Replacing residues in a nanobody against a DUF4398 protein

The target was a DUF4398 domain-containing protein from a Gemmatimonadaceae bacterium.

Target sequence: MPIPGLPEPSIRLALLALAAGLAACAGGNDPQKQLKTLQSWQASVSLTTDAVHRGWAPRRYGAQLRDRASAALNESRKAPPKAASPSALDELRRAERELAERIDTLGRAVAP

Starting nanobody: EVQLVESGGGLVQAGGSLRLSCVASGIPIENHAIAWYRQPPGNERDWVATIKGSILLYADSVKGRFTVSRDNAKNTLYLQMNSLEPEDTATYYCWDKETNIWGQGTLVTVSS

In silico complex, binder last:
């Protein structure tokens, strides 16, 4: 075996999402896992917005982070969790709206 | 007069490690936003990492492999580089955001 084969698609997908910061919330996911992913993006976007405003990170880094967060938001909206309670779904939709607002703010911070 | 002087660059094999130093004079680095940048041969300068107080920011390409730290008593910033790849070959600069002063750079060459 030239590479230690680890045929674990779920693990490989999670590693890709961590490395790329995209698509971690695809498909009929556990609503709590999906929520935690959105909250992690909310925090990353807010920190990045502050860093760009203060000149601690370049606008290009901020634009790249904004694009990845937008992709994650879009994937979350297309993949509602299966059999979620009404309150879990409400919480998820609120987190999506909050992330959208933070993405918009970052977009203004990185605009020329 | 504000000066930043980088050192610790050299030739290293892929997978190896190096620690770069940035010695500051004329400013107390503790309260400044100070960044590492790198310029690969024939390319533009690219952001690597920033430290401001307890805030640490890393470009995606180095996250998990590079660590920034600060020694306030020596007025020195460090960049610990692990798991080096040929793509990390560059001249590494430190930059002080508040004074817009750059160091002269230290060359890192990673061979396969």
């Amino acid at each position: 075996m030239p590479i230690p084969g680890l045929p674990e698609p779920s693990i490989r997908l999670a590693l890709l999402a961590l490395a790329a910061g995209l698509a971690a919330c695809a498909g009929g996911n556990d609503p709590q896992k999906q929520l935690k992913t959105l909250q992690s993006w909310q925090a990353s976007v807010s920190l990045t917005t502050d860093a760009v405003h203060r000149g601690w990170a370049p606008r290009r880094y901020g634009a790249q982070l904004r694009d990845r967060a937008s992709a994650a938001l879009n994937e979350s909206r297309k993949a509602p969790p299966k059999a979620a309670s009404p309150s879990a779904l409400d919480e998820l939709r609120r987190a999506e709206r909050e992330l959208a607002e933070r993405i918009d703010t970052l977009g203004r911070a990185v605009a020329p | 007069e504000v000066q930043l002087v980088e050192s610790g660059g050299g030739l290293v094999q892929a997978g190896g490690s190096l620690r770069l130093s940035c010695v500051a004079s004329g400013i107390p680095i503790e309260n400044h936003a100070i960044a590492w940048y790198r310029q690969p041969p024939g390319n533009e300068r690219d952001w690597v990492a920033t430290i401001k107080g307890s805030i640490l920011l890393y470009a995606d390409s180095v996250k998990g492999r590079f660590t920034v730290s600060r020694d306030n008593a020596k007025n020195t910033l460090y960049l610990q580089m692990n798991s080096l790849e040929p793509e990390d070959t560059a001249t590494y600069y430190c930059w002080d955001k508040e004074t817009n002063i750059w160091g002269q750079g230290t060359l890192v060459t990673v061979s396969s």

Every structure and binding outcome here was computed rather than measured.

The first step changed the binder's leucine 57 (numbering sequentially along each chain) to tryptophan. In the CDR2 loop, the leucine rested against target Leu47 and Trp56. Versus the starting template, the variant was predicted to bind far worse. No reliable pose emerged, perhaps because the larger ring lacked room in this arrangement of the two proteins.

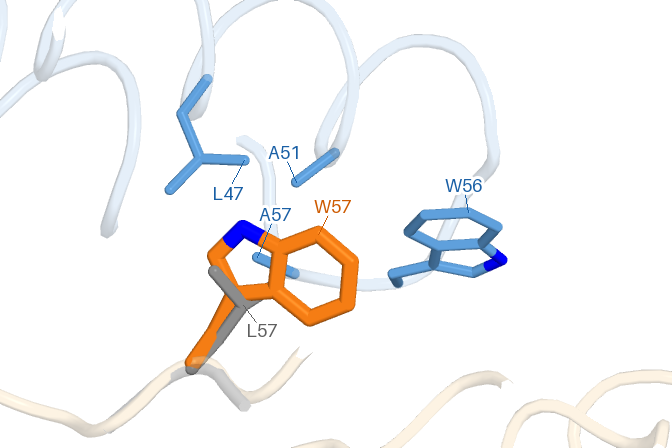
Leucine 57 to tryptophan, overlaid on the earlier pose, with the old side chain gray, the new one orange, and target residues including Leu47 and Trp56 blue. Only one of the repeated predictions is pictured each time, with dashes for its possible hydrogen bonds; only those that persist from model to model count as bonds in the text.

The second step changed tryptophan 95 to glutamine in CDR3, where the ring grazed target Gly55. With this replacement, the binder was expected to bind more avidly, and it became the template. Gln95 made no lasting contact, but the binder repositioned: its Ile55 moved from target Trp56 to Leu47, Leu57 eased off Trp56, and Lys97 traded packing on Gly55 for a hydrogen bond to its backbone. The benefit was probably indirect.

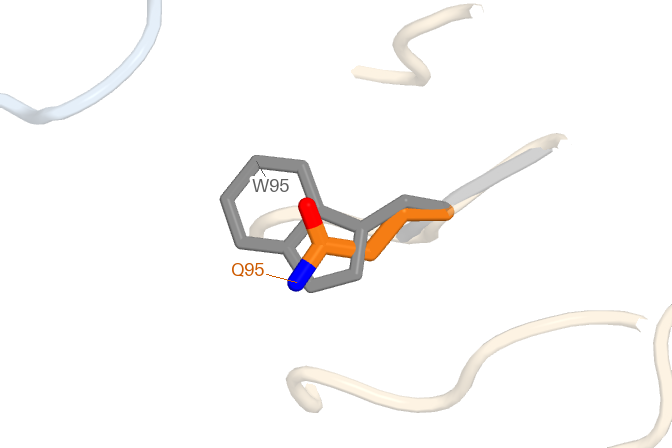
Tryptophan 95 to glutamine, with the old binder overlaid on the new pose.

Next came tyrosine 58 to serine, at a CDR2 position that brushed target Arg12 and Tyr61. Relative to the template, predicted binding deteriorated. The pose moved, and serine skimmed only Tyr61. Such faint contacts did not explain the loss.

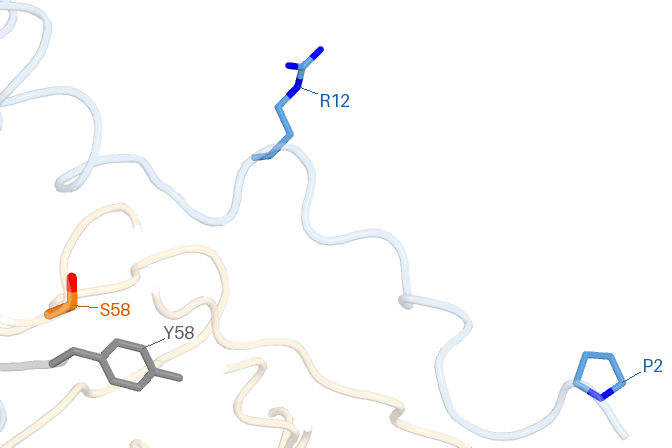
Tyrosine 58 to serine, near target Pro2 and Arg12.

The fourth step combined alanine 33 to tryptophan in CDR1 with threonine 50 to methionine and serine 54 to tyrosine in CDR2. Ala33 and Thr50 lay against target Trp56, Thr50 also hydrogen-bonding to its backbone, while Ser54 had no regular partner. Modelled affinity fell sharply. The complex could not be placed with confidence, possibly because of crowding around Trp56.

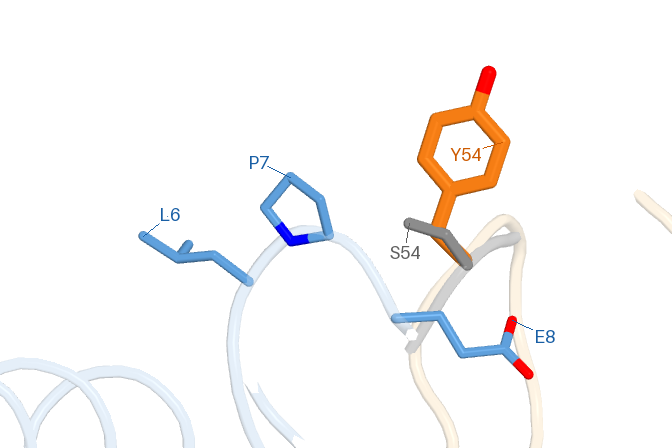
Serine 54 to tyrosine, overlaid on the earlier pose near target Leu6, Pro7 and Glu8.

Alanine 33 to valine, lysine 52 to arginine and leucine 56 to isoleucine followed together. Ala33 and CDR2's Lys52 touched target Trp56, and Leu56 leaned on target Arg12. Against the template, this variant was predicted to bind much worse. It had no dependable pose. The replacements were conservative, which suggested a snug fit, though none could be blamed individually.

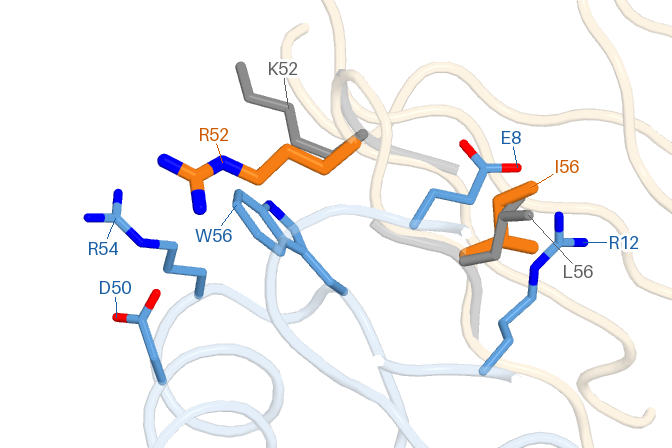
Lysine 52 to arginine and leucine 56 to isoleucine, overlaid on the earlier pose near target Arg12 and Trp56.

The sixth step tried threonine 50 to methionine alone, at the residue that both pressed on target Trp56 and bonded to its backbone. With methionine, the binder was expected to bind far less avidly. No convincing complex formed. Methionine is longer and has no hydroxyl, so it probably cost both the fit and the hydrogen bond.

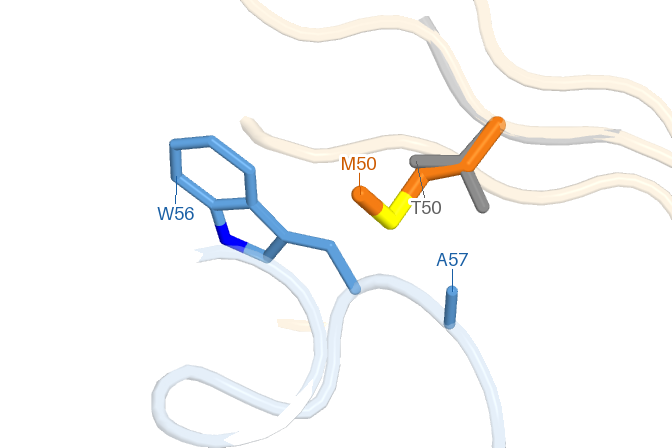
Threonine 50 to methionine, overlaid on the earlier pose beside target Trp56 and Ala57.

Then came histidine 32 to arginine in CDR1, serine 54 to alanine, and glutamine 95 back to tryptophan. None of the outgoing residues consistently touched the target. Computed binding declined from the template's level. Arg32 and Ala54 stayed out of contact, and Trp95 grazed target Gly55. Binder Ile55 returned to target Trp56, while Lys97 exchanged its hydrogen bond to Gly55 for simple packing. This partial reversal of the second step pointed toward Trp95 without isolating it.

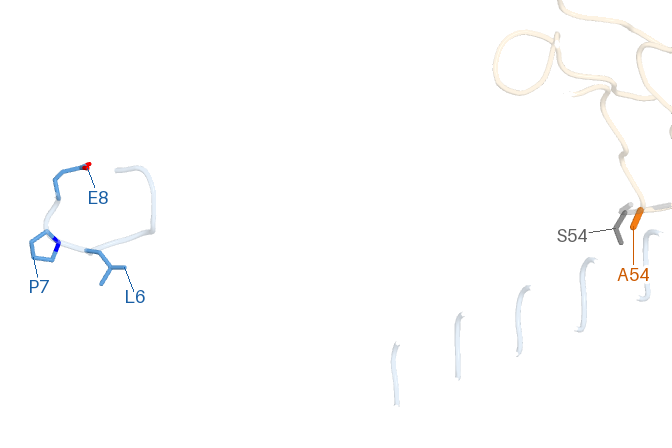
Serine 54 to alanine, near target Leu6, Pro7 and Glu8.

The eighth step changed serine 54 to arginine, isoleucine 55 to tyrosine and tyrosine 58 to phenylalanine. Ser54 was free, Ile55 sat against target Leu47, and Tyr58 brushed Arg12 and Tyr61. Predicted affinity dropped steeply. Yet in the altered pose, Arg54 formed a salt bridge with target Glu8, Tyr55 still met Leu47, and Phe58 skimmed Tyr61. These contacts left the drop unexplained.

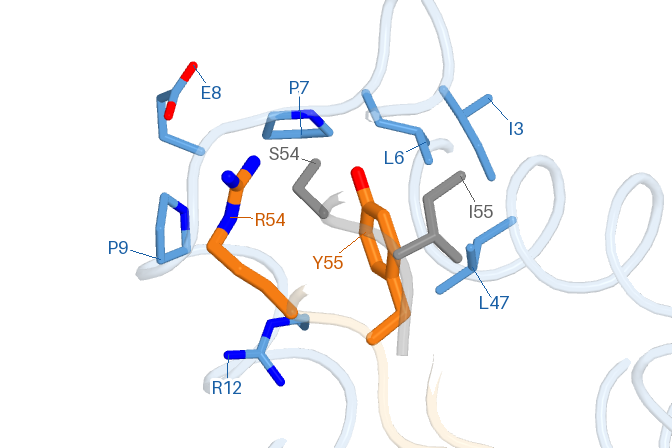
Isoleucine 55 to tyrosine and serine 54 to arginine, near target Glu8, Arg12 and Leu47.

The ninth step repeated leucine 57 to tryptophan, now on the Gln95 template, where the leucine only lightly touched target Ala51, Trp56, Ala57 and Tyr61. Versus that template, the variant was predicted to bind better, and it was carried forward. The pose adjusted, and Trp57 nestled against target Leu47, Ala51, Trp56 and Tyr61, a largely hydrophobic patch suited to a broad aromatic ring. Only position 95 distinguished this variant from the first, so the repositioning that came with glutamine had probably made room.

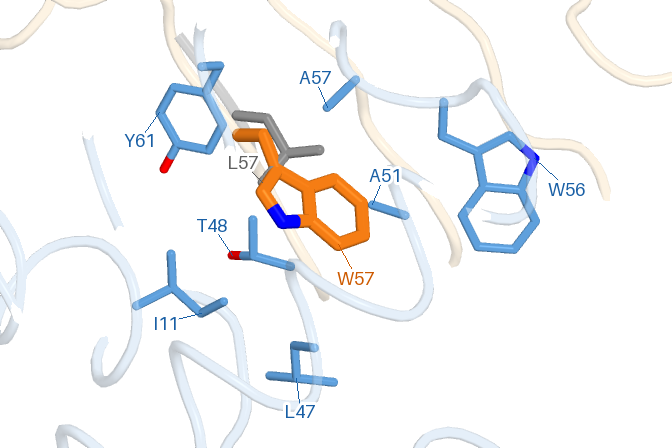
Leucine 57 to tryptophan, among target Leu47, Ala51, Trp56 and Tyr61.

Glycine 53 to proline altered a CDR2 residue with no stable target contact. With proline, the binder was expected to hold the target far more weakly. Its placement became uncertain. Glycine allows backbone angles that proline cannot adopt, so the loop may have lost its shape.

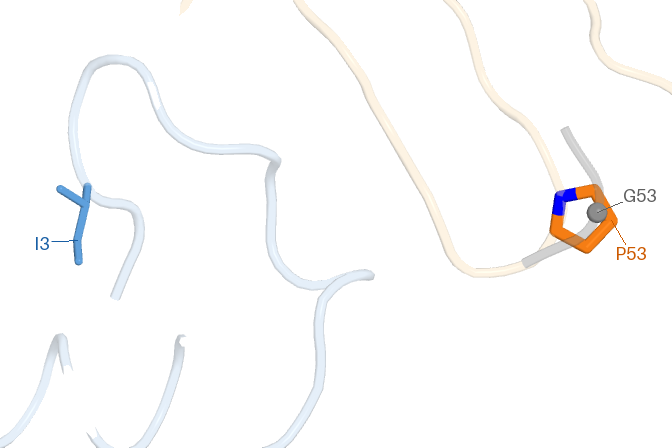
Glycine 53 to proline, near target Ile3.

The eleventh step joined isoleucine 55 to valine, tyrosine 58 to valine and, in CDR3, threonine 99 to serine. Ile55 lay on target Leu47, Tyr58 brushed Arg12 and Tyr61, and Thr99 had no regular partner. Predicted binding improved, making this the template. Val55 kept Leu47, Val58 skimmed Tyr61, and Ser99 remained free. As the pose moved, binder Trp57 gained a hydrogen bond to target Thr48, a plausible source of the gain that could not be traced to any one replacement.

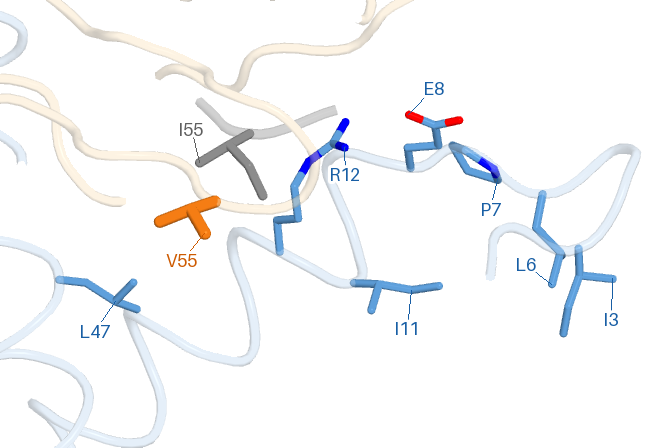
Isoleucine 55 to valine, near target Ile11, Arg12 and Leu47.

Isoleucine 51 to proline came next, at a CDR2 position without a persistent target contact. Through this replacement, modelled affinity fell. Pro51 made no steady contact either, but binder Trp57 picked up target Ala57, and binder Lys63 left the like-charged target Arg68 for Leu18. These seemingly helpful changes did not explain the result; proline may have strained the backbone beside Thr50.

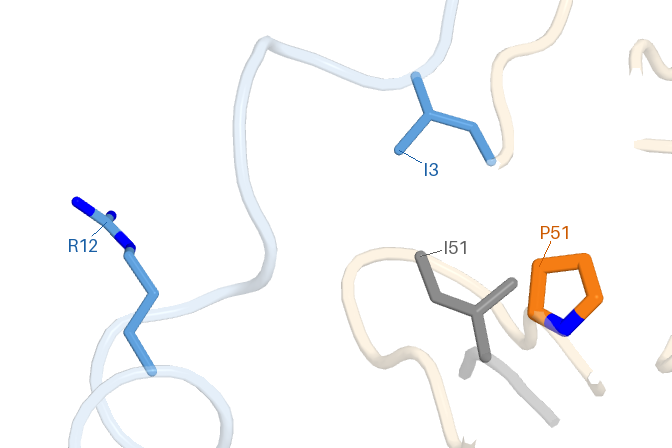
Isoleucine 51 to proline, near target Ile3 and Arg12.

The thirteenth step changed serine 54 to asparagine, where the serine now just reached target Arg12. The variant was predicted to bind about as well as the template, which was retained. Asn54 grazed target Glu8 instead, and swapping one marginal polar contact for another apparently mattered little.

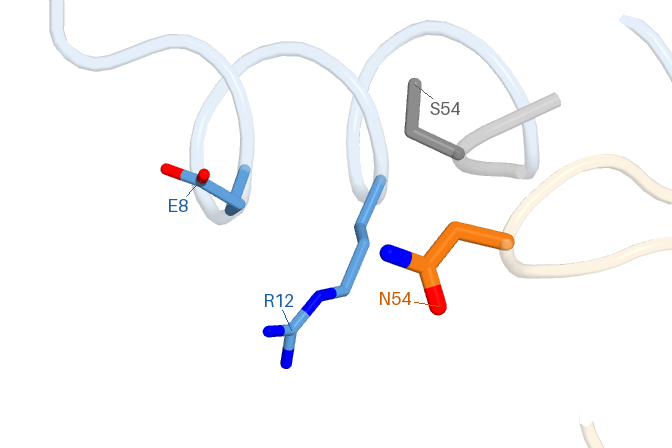
Serine 54 to asparagine, near target Glu8 and Arg12.

Glutamine 95 to tryptophan was then tried alone, the glutamine still having no firm target contact. With tryptophan restored, the binder was expected to bind less avidly. Trp95 brushed target Gly55, and binder Lys97 again lost its hydrogen bond to that residue, merely resting against it. The bulky ring seemed to favor a pose that disrupted this bond.

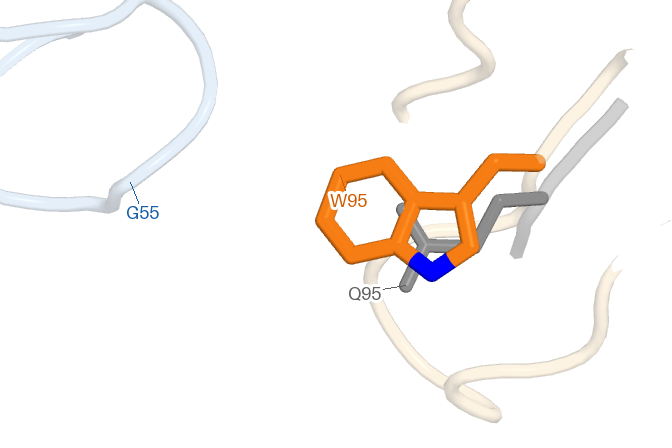
Glutamine 95 to tryptophan, beside target Gly55.

The fifteenth step combined alanine 33 to tyrosine, threonine 50 to arginine and isoleucine 51 to glycine. Ala33 and Thr50 held target Trp56, while Ile51 stood clear. Relative to the template, computed binding deteriorated severely. There was no trustworthy pose. Larger side chains probably crowded Trp56, and glycine may have loosened the backbone.

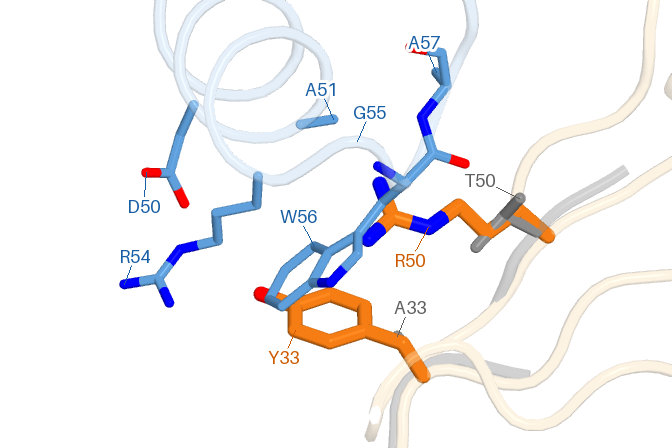
Threonine 50 to arginine and alanine 33 to tyrosine, overlaid on the earlier pose near target Gly55, Trp56 and Ala57.

Glutamate 98 to threonine removed a charged CDR3 side chain that faintly touched target Trp56. Predicted affinity held roughly steady, and the template stayed. Thr98 had no consistent contact, suggesting that the glutamate had contributed little.

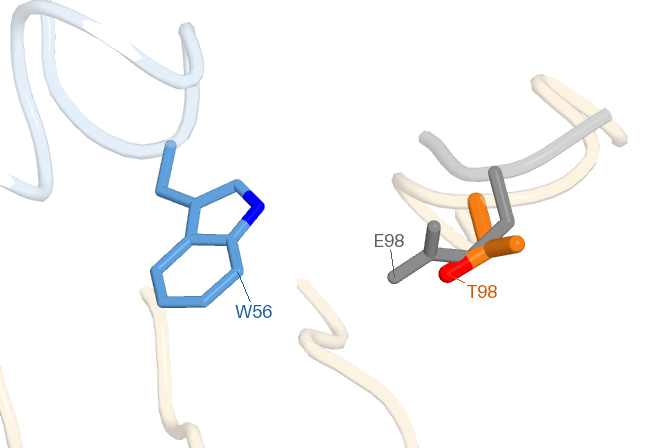
Glutamate 98 to threonine, near target Trp56.

The seventeenth step changed threonine 50 to asparagine, again at the residue hydrogen-bonded to target Trp56. Versus the template, the variant was predicted to bind far worse. No reliable arrangement appeared. Asparagine can also form hydrogen bonds, so the site probably depended on threonine's shape and the exact placement of its hydroxyl.

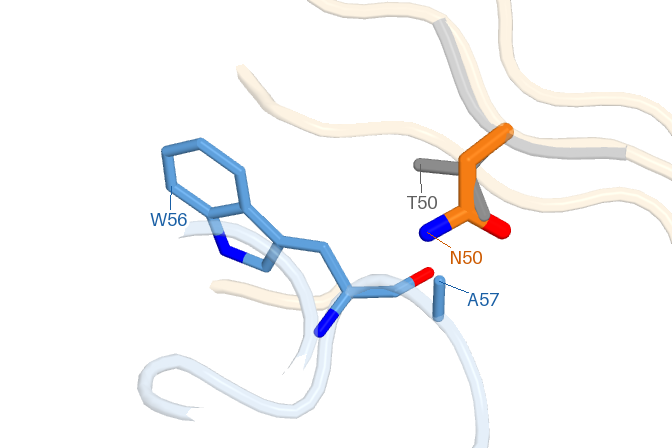
Threonine 50 to asparagine, overlaid on the earlier pose beside target Trp56 and Ala57.

Another step combined lysine 52 to glutamine, serine 54 to threonine and glutamate 98 to leucine. Lys52 lay against target Trp56, Ser54 grazed Arg12, and Glu98 grazed Trp56. With these replacements, the binder was expected to bind much less avidly. It settled differently, with Gln52 against target Tyr61, Thr54 free and Leu98 skimming Ala51, while Lys97 lost its bond to Gly55. Giving up the established contacts at Trp56 and Gly55 was a likely cause.

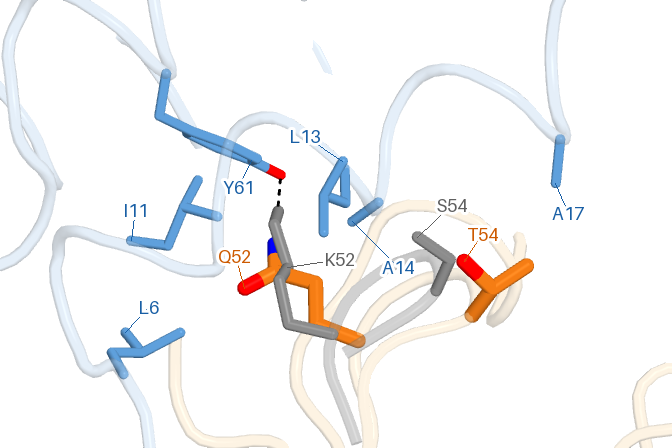
Lysine 52 to glutamine and serine 54 to threonine, with the old binder overlaid on the new pose near target Ile11, Ala14 and Tyr61.

The best design came from the eleventh step and carried Val55, Trp57, Val58, Gln95 and Ser99. It had a confidently modelled interface and was predicted to bind far better than the starting nanobody.

Final sequence: EVQLVESGGGLVQAGGSLRLSCVASGIPIENHAIAWYRQPPGNERDWVATIKGSVLWVADSVKGRFTVSRDNAKNTLYLQMNSLEPEDTATYYCQDKESNIWGQGTLVTVSS

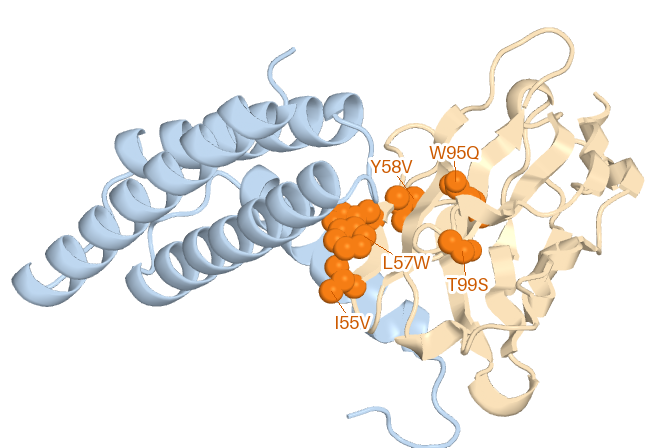
The final complex, with the target pale blue, the binder pale orange, and side chains that differ from the start as orange spheres.

The predictions favored a binder fitted closely around target Trp56, with a small alanine at 33, threonine at 50 bonding to the target backbone, and the long side chains of Lys52 and Lys97 alongside. They favored tryptophan at 57, covering the hydrophobic patch and bonding to target Thr48, together with glutamine at 95, which seemed to let Lys97 bond to target Gly55. A branched aliphatic residue at 55 suited target Leu47. In the binder's framework, aromatic Trp47 covered target Ala57, Pro58 and Tyr61, and acidic Asp60 paired with target Arg68, though neither was varied.

The predictions argued against methionine or asparagine at binder position 50, proline at 51 or 53, and tryptophan at 95. Enlarging Ala33 or replacing Lys52 also looked risky, although those changes were tried only in combinations.